# Side-chain changes in a helical minibinder for Centrin-2

A lone tryptophan sits at the edge of a largely nonpolar site on the target, Centrin-2 from Echinostomatoidea. The binder has 65 residues and three helices. All structures and outcomes are computed, not measured, with each effect resting on a model's assessment of the interface.

Target sequence: MRIDDLTENDIKQIRKSFKLFEESNDGYINTSNLGNALRWLKLIPSEAEIGALREALDPNNTGRLTWDRFLVAAAEIWFATPQQLNSHLWHAFIVFDPDLKGVIPADVMKEILLTYGTEPIPEKEADKLIKKFLNPYHQVEYSFMINMLTR

Starting binder: MSRRAERAVERLADALLTGAPPEEILSAFIDFLAAFLSEGGDDPFEEIKEYWSELWRYIRRRLRR

This is the structural model for those sequences.
């Protein structure tokens, strides 16, 4: 179910995390690294969520998670909290912020606000929004905006 | 919530869940902002937050199925 809602790009990113944490190149990650592997994907699971996933996916305490089980864990957290939505929305700015620093120049953000929608934001409202999240270097911190929307 | 706002919530949710191309997610996000900023109020940022919460609830309900 939840795995079926992941895109190919999502699965590719999840696989990168699995390969990074697959220390022995043997098809397993250490269950103790489940939290760190999810955090590498910019997911923010609680300790309670990590514990529940470990009980469900490594019930015999083998210490090892296969790709299939890691994929299930990632899918559960991918859709469970607003932070996963933040990750997808943050990556939507990749054309304008290819290093994903979380900031873009104010004039670039204004162009996005005025032109990217089917019904663009009025210029006055775009200016208000930009001013709210502008840093001292005339960049809009869109990552902070997204995080504040989703707390 | 207006029908415009409901459609904007659903379109952004679907784009995020399906991993649409970046430009489509941005377009859906801008339409989401536009729908709620156009409805006005003393604090449009607070209103956007409420609709972002509705987006999150919609996604949670969809995932439970």
């Amino acid at each position: 179910m939840r795995i079926d809602d992941l895109t190919e790009n999502d699965i590719k990113q999840i696989r990168k995390s699995f390969k990074l944490f697959e220390e022995s190149n043997d098809g397993y990650i250490n269950t103790s690294n489940l939290g760190n592997a999810l955090r590498w994907l910019k997911l923010i699971p609680s300790e309670a969520e990590i514990g529940a996933l470990r009980e469900a996916l490594d019930p015999n305490n083998t210490g090892r998670l296969t790709w299939d089980r890691f994929l299930v864990a990632a899918a559960e957290i991918w859709f469970a909290t607003p932070q996963q939505l933040n990750s997808h929305l943050w990556h939507a700015f990749i054309v304008f912020d290819p290093d994903l620093k979380g900031v873009i120049p104010a004039d670039v953000m204004k162009e996005i606000l005025l032109t990217y929608g089917t019904e663009p934001i009025p210029e006055k409202e775009a200016d208000k929004l930009i001013k709210k999240f502008l840093n001292p270097y005339h960049q809009v911190e869109y990552s902070f905006m997204i995080n504040m929307l989703t707390r | 919530m207006s029908r415009r706002a409901e459609r904007a919530v659903e379109r952004l949710a679907d784009a995020l869940l399906t991993g649409a191309p970046p430009e489509e997610i941005l377009s859906a996000f801008i339409d989401f902002l536009a729908a709620f900023l156009s409805e006005g109020g003393d604090d449009p940022f607070e209103e956007i937050k409420e609709y972002w919460s509705e987006l999150w609830r919609y996604i949670r309900r969809r995932l439970r199925r």

Each trial mutates the best binder so far, called the template, and is compared with it.

## Trial 1: E23P

E23P is predicted to be about neutral for binding. In helix 2, the glutamate only grazes target Y116, and proline makes no lasting contact, so there appears to be little to lose. The template is unchanged.

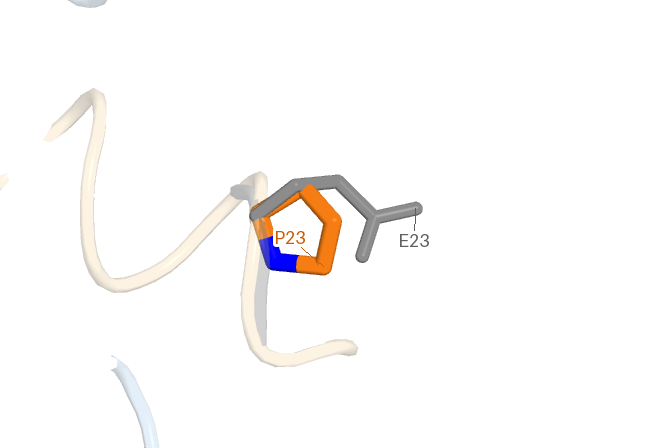
E23P is shown with the old side chain gray and the new one orange, and no target residue (blue in close-ups) is near enough to draw. Each close-up shows one of several predicted models, with close polar atoms joined by dashes; the text goes by what most predictions agree on, which may be fewer bonds.

## Trial 2: E23R, F29Q and I30F

By the model's reckoning, the E23R/F29Q/I30F variant binds far more weakly than the template. Binder F29 normally rests on target L89, F93, M145 and L149, and binder I30 on target I112, L113, G117 and I121. The variant cannot be placed reliably, so its contacts are unknown. A polar glutamine and a bulky ring may both fit this nonpolar surface poorly, but no mutation is isolated. None is kept.

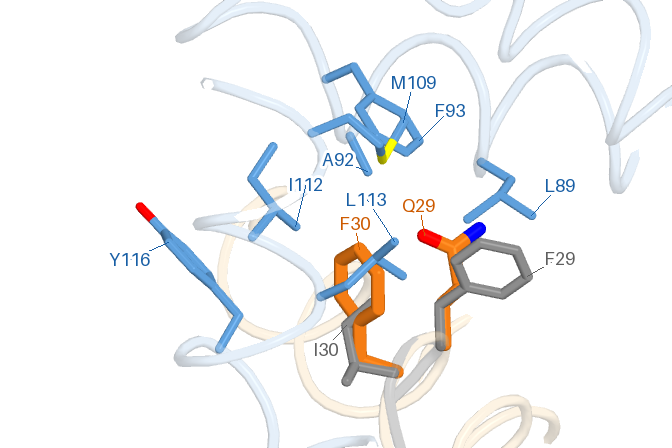
I30F and F29Q are overlaid on the template's pose, near target L89, F93, I112 and L113.

## Trial 3: S27D

S27D leaves predicted affinity about level. The serine in helix 2 hydrogen-bonds to the backbone of target Y116, whereas aspartate touches target G117 and bonds to its backbone. One bond seems to substitute for the other, and the template keeps serine.

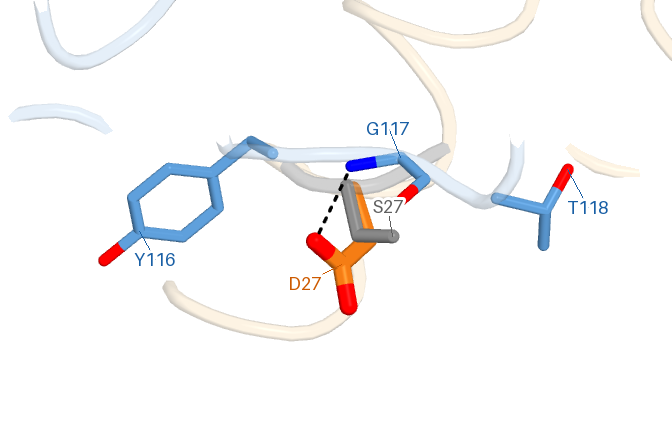
S27D is shown beside target Y116, G117 and T118.

## Trial 4: L63R

L63R counts as a predicted improvement in binding. Near the end of helix 3, the leucine scarcely reaches target R2 and F79. Arginine lies along target L41, K42 and L43 and hydrogen-bonds to the backbone of target W78, while binder L17 gains contact with target K42. Arginine probably suits this edge because its long stem can pack while its tip donates a hydrogen bond. The variant becomes the template.

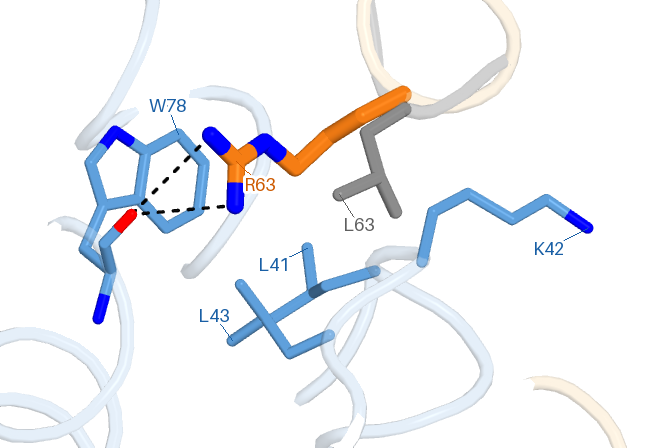
L63R is shown with target L41, K42, L43 and W78.

## Trial 5: L37F

The model rates the L37F variant a weaker binder than the template. The leucine in helix 2 touches target I121, and phenylalanine keeps that contact while also reaching target E125. These contacts do not explain the loss. Leucine is retained.

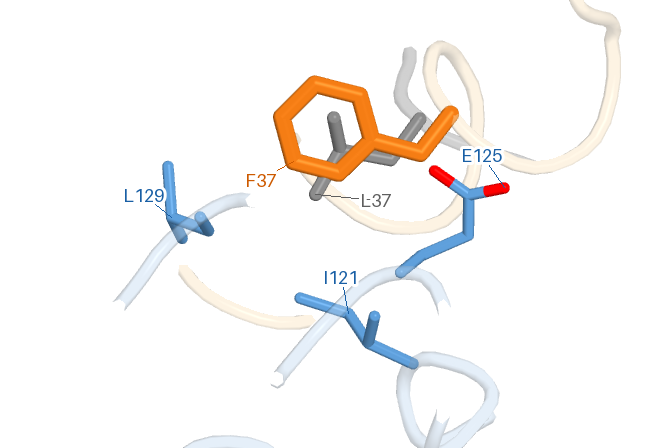
L37F is shown with target I121, E125 and L129.

## Trial 6: P22Y, A34V and L37M

Together, P22Y, A34V and L37M lower predicted affinity. All lie in helix 2. Tyrosine keeps proline's contact with target A92 but trades target I94 for V95 and F96. Valine, like alanine, meets target I121, while methionine leaves it for target E125. Binder L26 and I30 both lose target I112, which suggests looser central packing, although no single mutation can be blamed. The template stands.

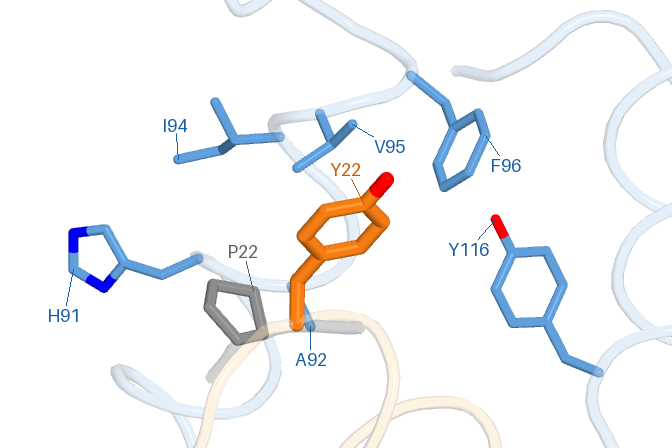
P22Y is shown near target A92, I94, V95 and F96.

## Trial 7: K49R

K49R is a predicted setback for binding. This helix 3 lysine has no persistent partner in the template, whereas arginine lies against target M148 and L149. Contacts elsewhere shift both ways: binder L16 gains target L89, for example, while binder L26 loses target I112. No clear cause emerges, and lysine stays.

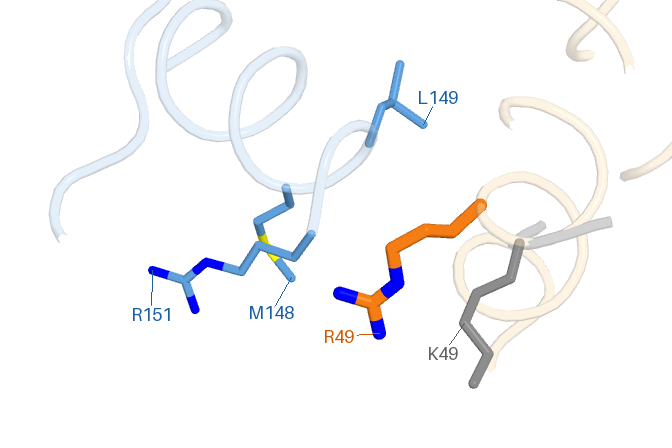
K49R is shown with target M148, L149 and R151.

## Trial 8: L26A, I30A and W56V

As modelled, the L26A/I30A/W56V variant is a far weaker binder than the template. Binder L26 spans target A92, F93, F96, I112 and Y116, of which alanine keeps only F93. Alanine at position 30 reaches only target L113. In helix 3, the tryptophan covers target A80, T81 and P82, while valine meets target L85 instead. The binder also shifts on the target, plausibly because so much nonpolar bulk is removed at once. The mutations are dropped.

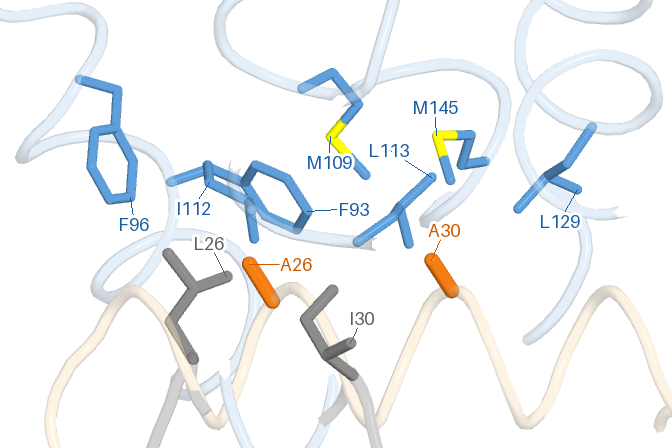
L26A and I30A are shown near target F93, F96, I112 and L113.

## Trial 9: R63T

R63T brings a loss of predicted affinity. Threonine keeps contact with target K42 but gives up target L41, L43 and the hydrogen bond to W78. It is probably too short to span this edge, and a new salt bridge from binder R64 to target D10 does not make up the difference. Arginine remains.

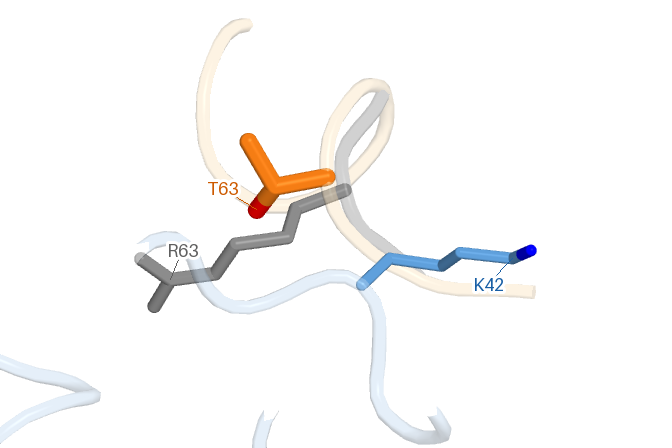
R63T is shown beside target K42.

## Trial 10: W56N

W56N is predicted to be unfavorable for binding. Where the tryptophan covers target A80, T81 and P82, asparagine touches only P82. A small polar amide appears to be a poor substitute for the broad indole ring, and the template keeps tryptophan.

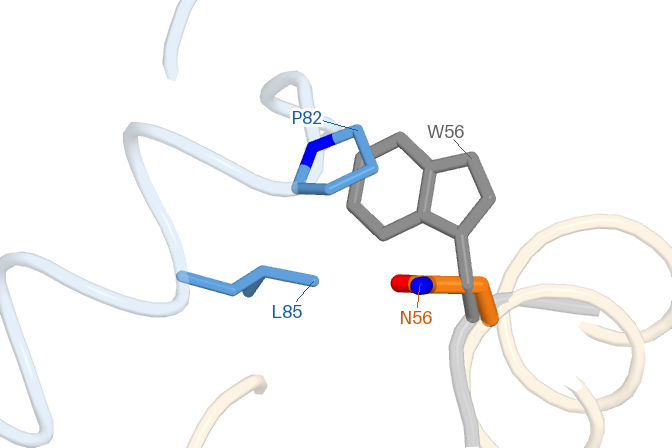
W56N is shown with target P82 and L85.

## Trial 11: I30V, L37F and Y51G

By the model's estimate, the I30V/L37F/Y51G variant binds more strongly than the template. Valine preserves isoleucine's contacts with target I112, L113, G117 and I121. Phenylalanine extends beyond target I121 to E125 and L129, and position 51 in helix 3 has no stable contact before or after. Since L37F alone is unfavorable in trial 5, its companions may help the ring settle or may simply outweigh its cost. All three mutations enter the template.

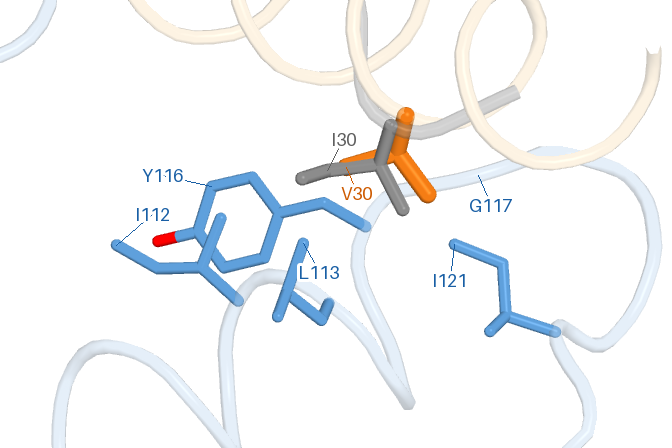
I30V is shown with target I112, L113, Y116, G117 and I121.

## Trial 12: V9I

V9I yields a gain in predicted affinity. Neither side chain at this helix 1 position holds a contact with the target. Elsewhere, binder L17 gains target K42 and I44, and binder W56 gains target A80, while binder L16 loses target L85, L89 and a hydrogen bond to H88. The effect is presumably indirect, perhaps through packing between the binder's helices. V9I is carried forward.

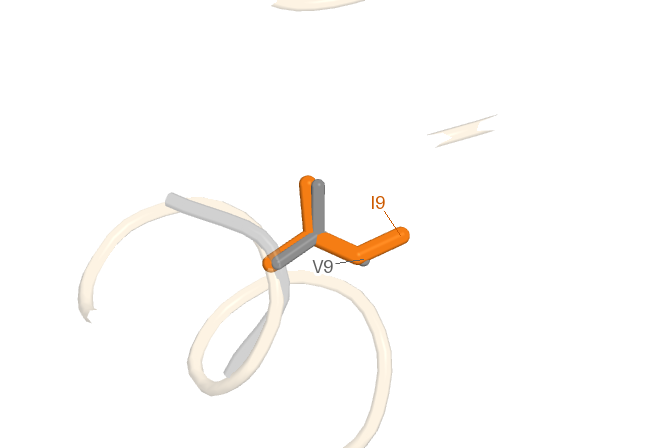
V9I is shown with no target residue near enough to draw.

## Trial 13: L16A, F29Y and F45L

The combination of L16A, F29Y and F45L is a large predicted setback for binding. In helix 1, alanine retains leucine's contacts with target I44 and H88. Tyrosine at position 29 keeps target L89 and M145 but loses F93. Binder F45, in helix 3, spans target L129, K132, F133, M145, M148 and L149, whereas leucine reaches only K132 and M148. Lost aromatic packing and a hydroxyl in nonpolar surroundings may both contribute. The template is unchanged.

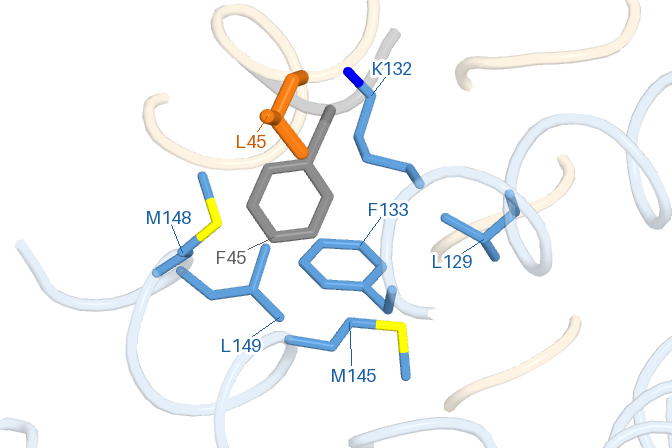
F45L is shown with target L129, K132, F133, M145, M148 and L149.

## Trial 14: I25R

The I25R variant is computed to bind more weakly than the template. Both side chains at this helix 2 position touch target A92, and arginine adds a hydrogen bond to the backbone of target H88. Among other shifts, binder F29 loses target F93 and binder W56 loses target L85. Placing a charge beside the nonpolar patch may cost more than the bond returns. Isoleucine is kept.

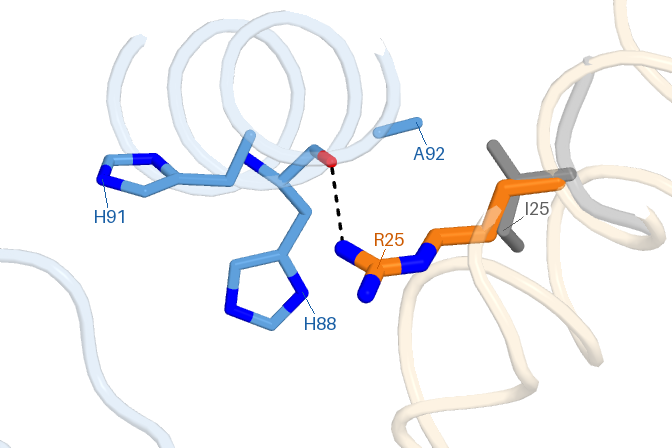
I25R is shown with target H88, H91 and A92.

## Trial 15: V30I, K49R and W56V

Combining V30I, K49R and W56V sharply lowers predicted affinity. Position 30 keeps the same partners. Arginine stays on target L149 but lacks the hydrogen bond that binder K49 now makes to the backbone of target R151. Valine at position 56 only brushes target A80, P82 and L85, which tryptophan covers. The result agrees with the separate losses at positions 49 and 56 in trials 7 and 10, though each mutation's share is unknown. None is adopted.

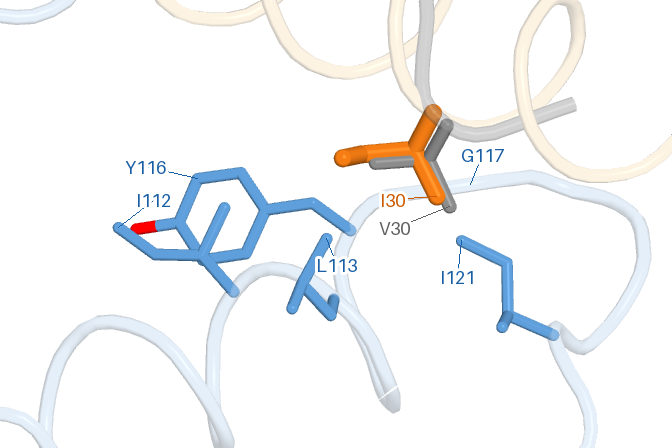
V30I is shown with target I112, L113, Y116, G117 and I121.

## Trial 16: W52L

W52L is predicted to be strongly unfavorable for binding. This helix 3 tryptophan rests on target L85, L89 and L149 and hydrogen-bonds to target N86. Leucine keeps only L85 and L149, and binder F45 also loses target L129 and M145. The indole probably supplies both bulk and a hydrogen-bond donor that leucine cannot match. Tryptophan stays.

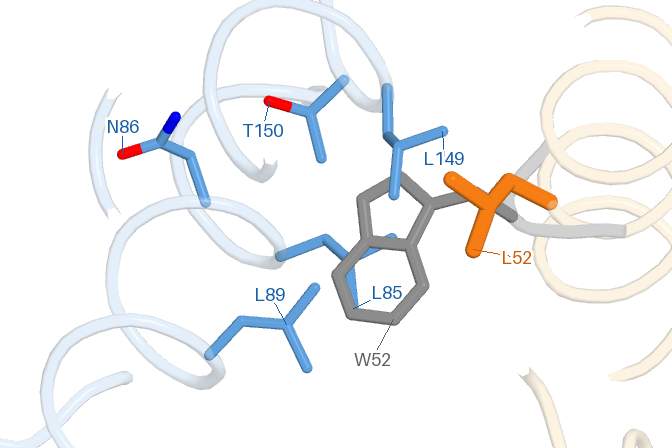
W52L is shown with target L85, N86, L89, L149 and T150.

## The design with V9I, I30V, L37F, Y51G and L63R

The best design overall is the template from trial 12. It is predicted to bind far better than the starting binder, and its interface is modelled with confidence.

Final binder: MSRRAERAIERLADALLTGAPPEEILSAFVDFLAAFFSEGGDDPFEEIKEGWSELWRYIRRRRRR

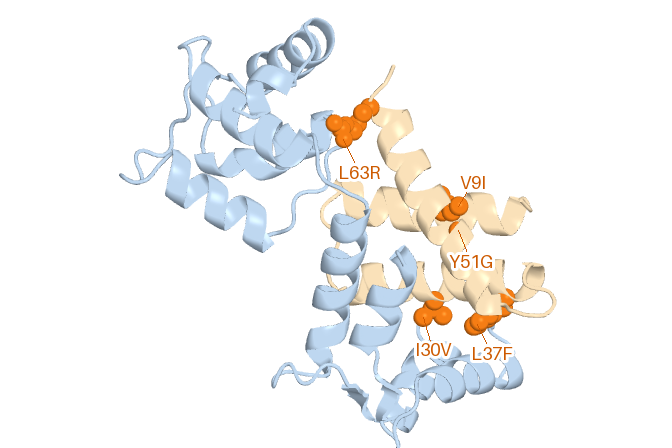
The final complex is shown with the target pale blue, the binder pale orange and the side chains that differ from the start as orange spheres.

## What the target asks of a binder

The predictions favor a broad nonpolar face with hydrogen bonds at its margins. Single mutations support binder W52 against target L85, L89 and N86, binder W56 over target A80 to P82, and binder R63 reaching the backbone of target W78. They also favor isoleucine at binder positions 9 and 25, and lysine over arginine at 49.

Combined mutations suggest, less directly, phenylalanine at binder positions 29 and 45, leucine at 26, and valine or isoleucine at 30. Binder F37 is favored only in the company of V30 and G51, while positions 23 and 27 tolerate the single changes tried. Binder R4 and D31 make polar contacts with the target loop around E119 but are untested.

The predictions disfavor shrinking the large aromatic side chains, bringing polar or charged groups into the nonpolar face, and enlarging a side chain merely to add contacts.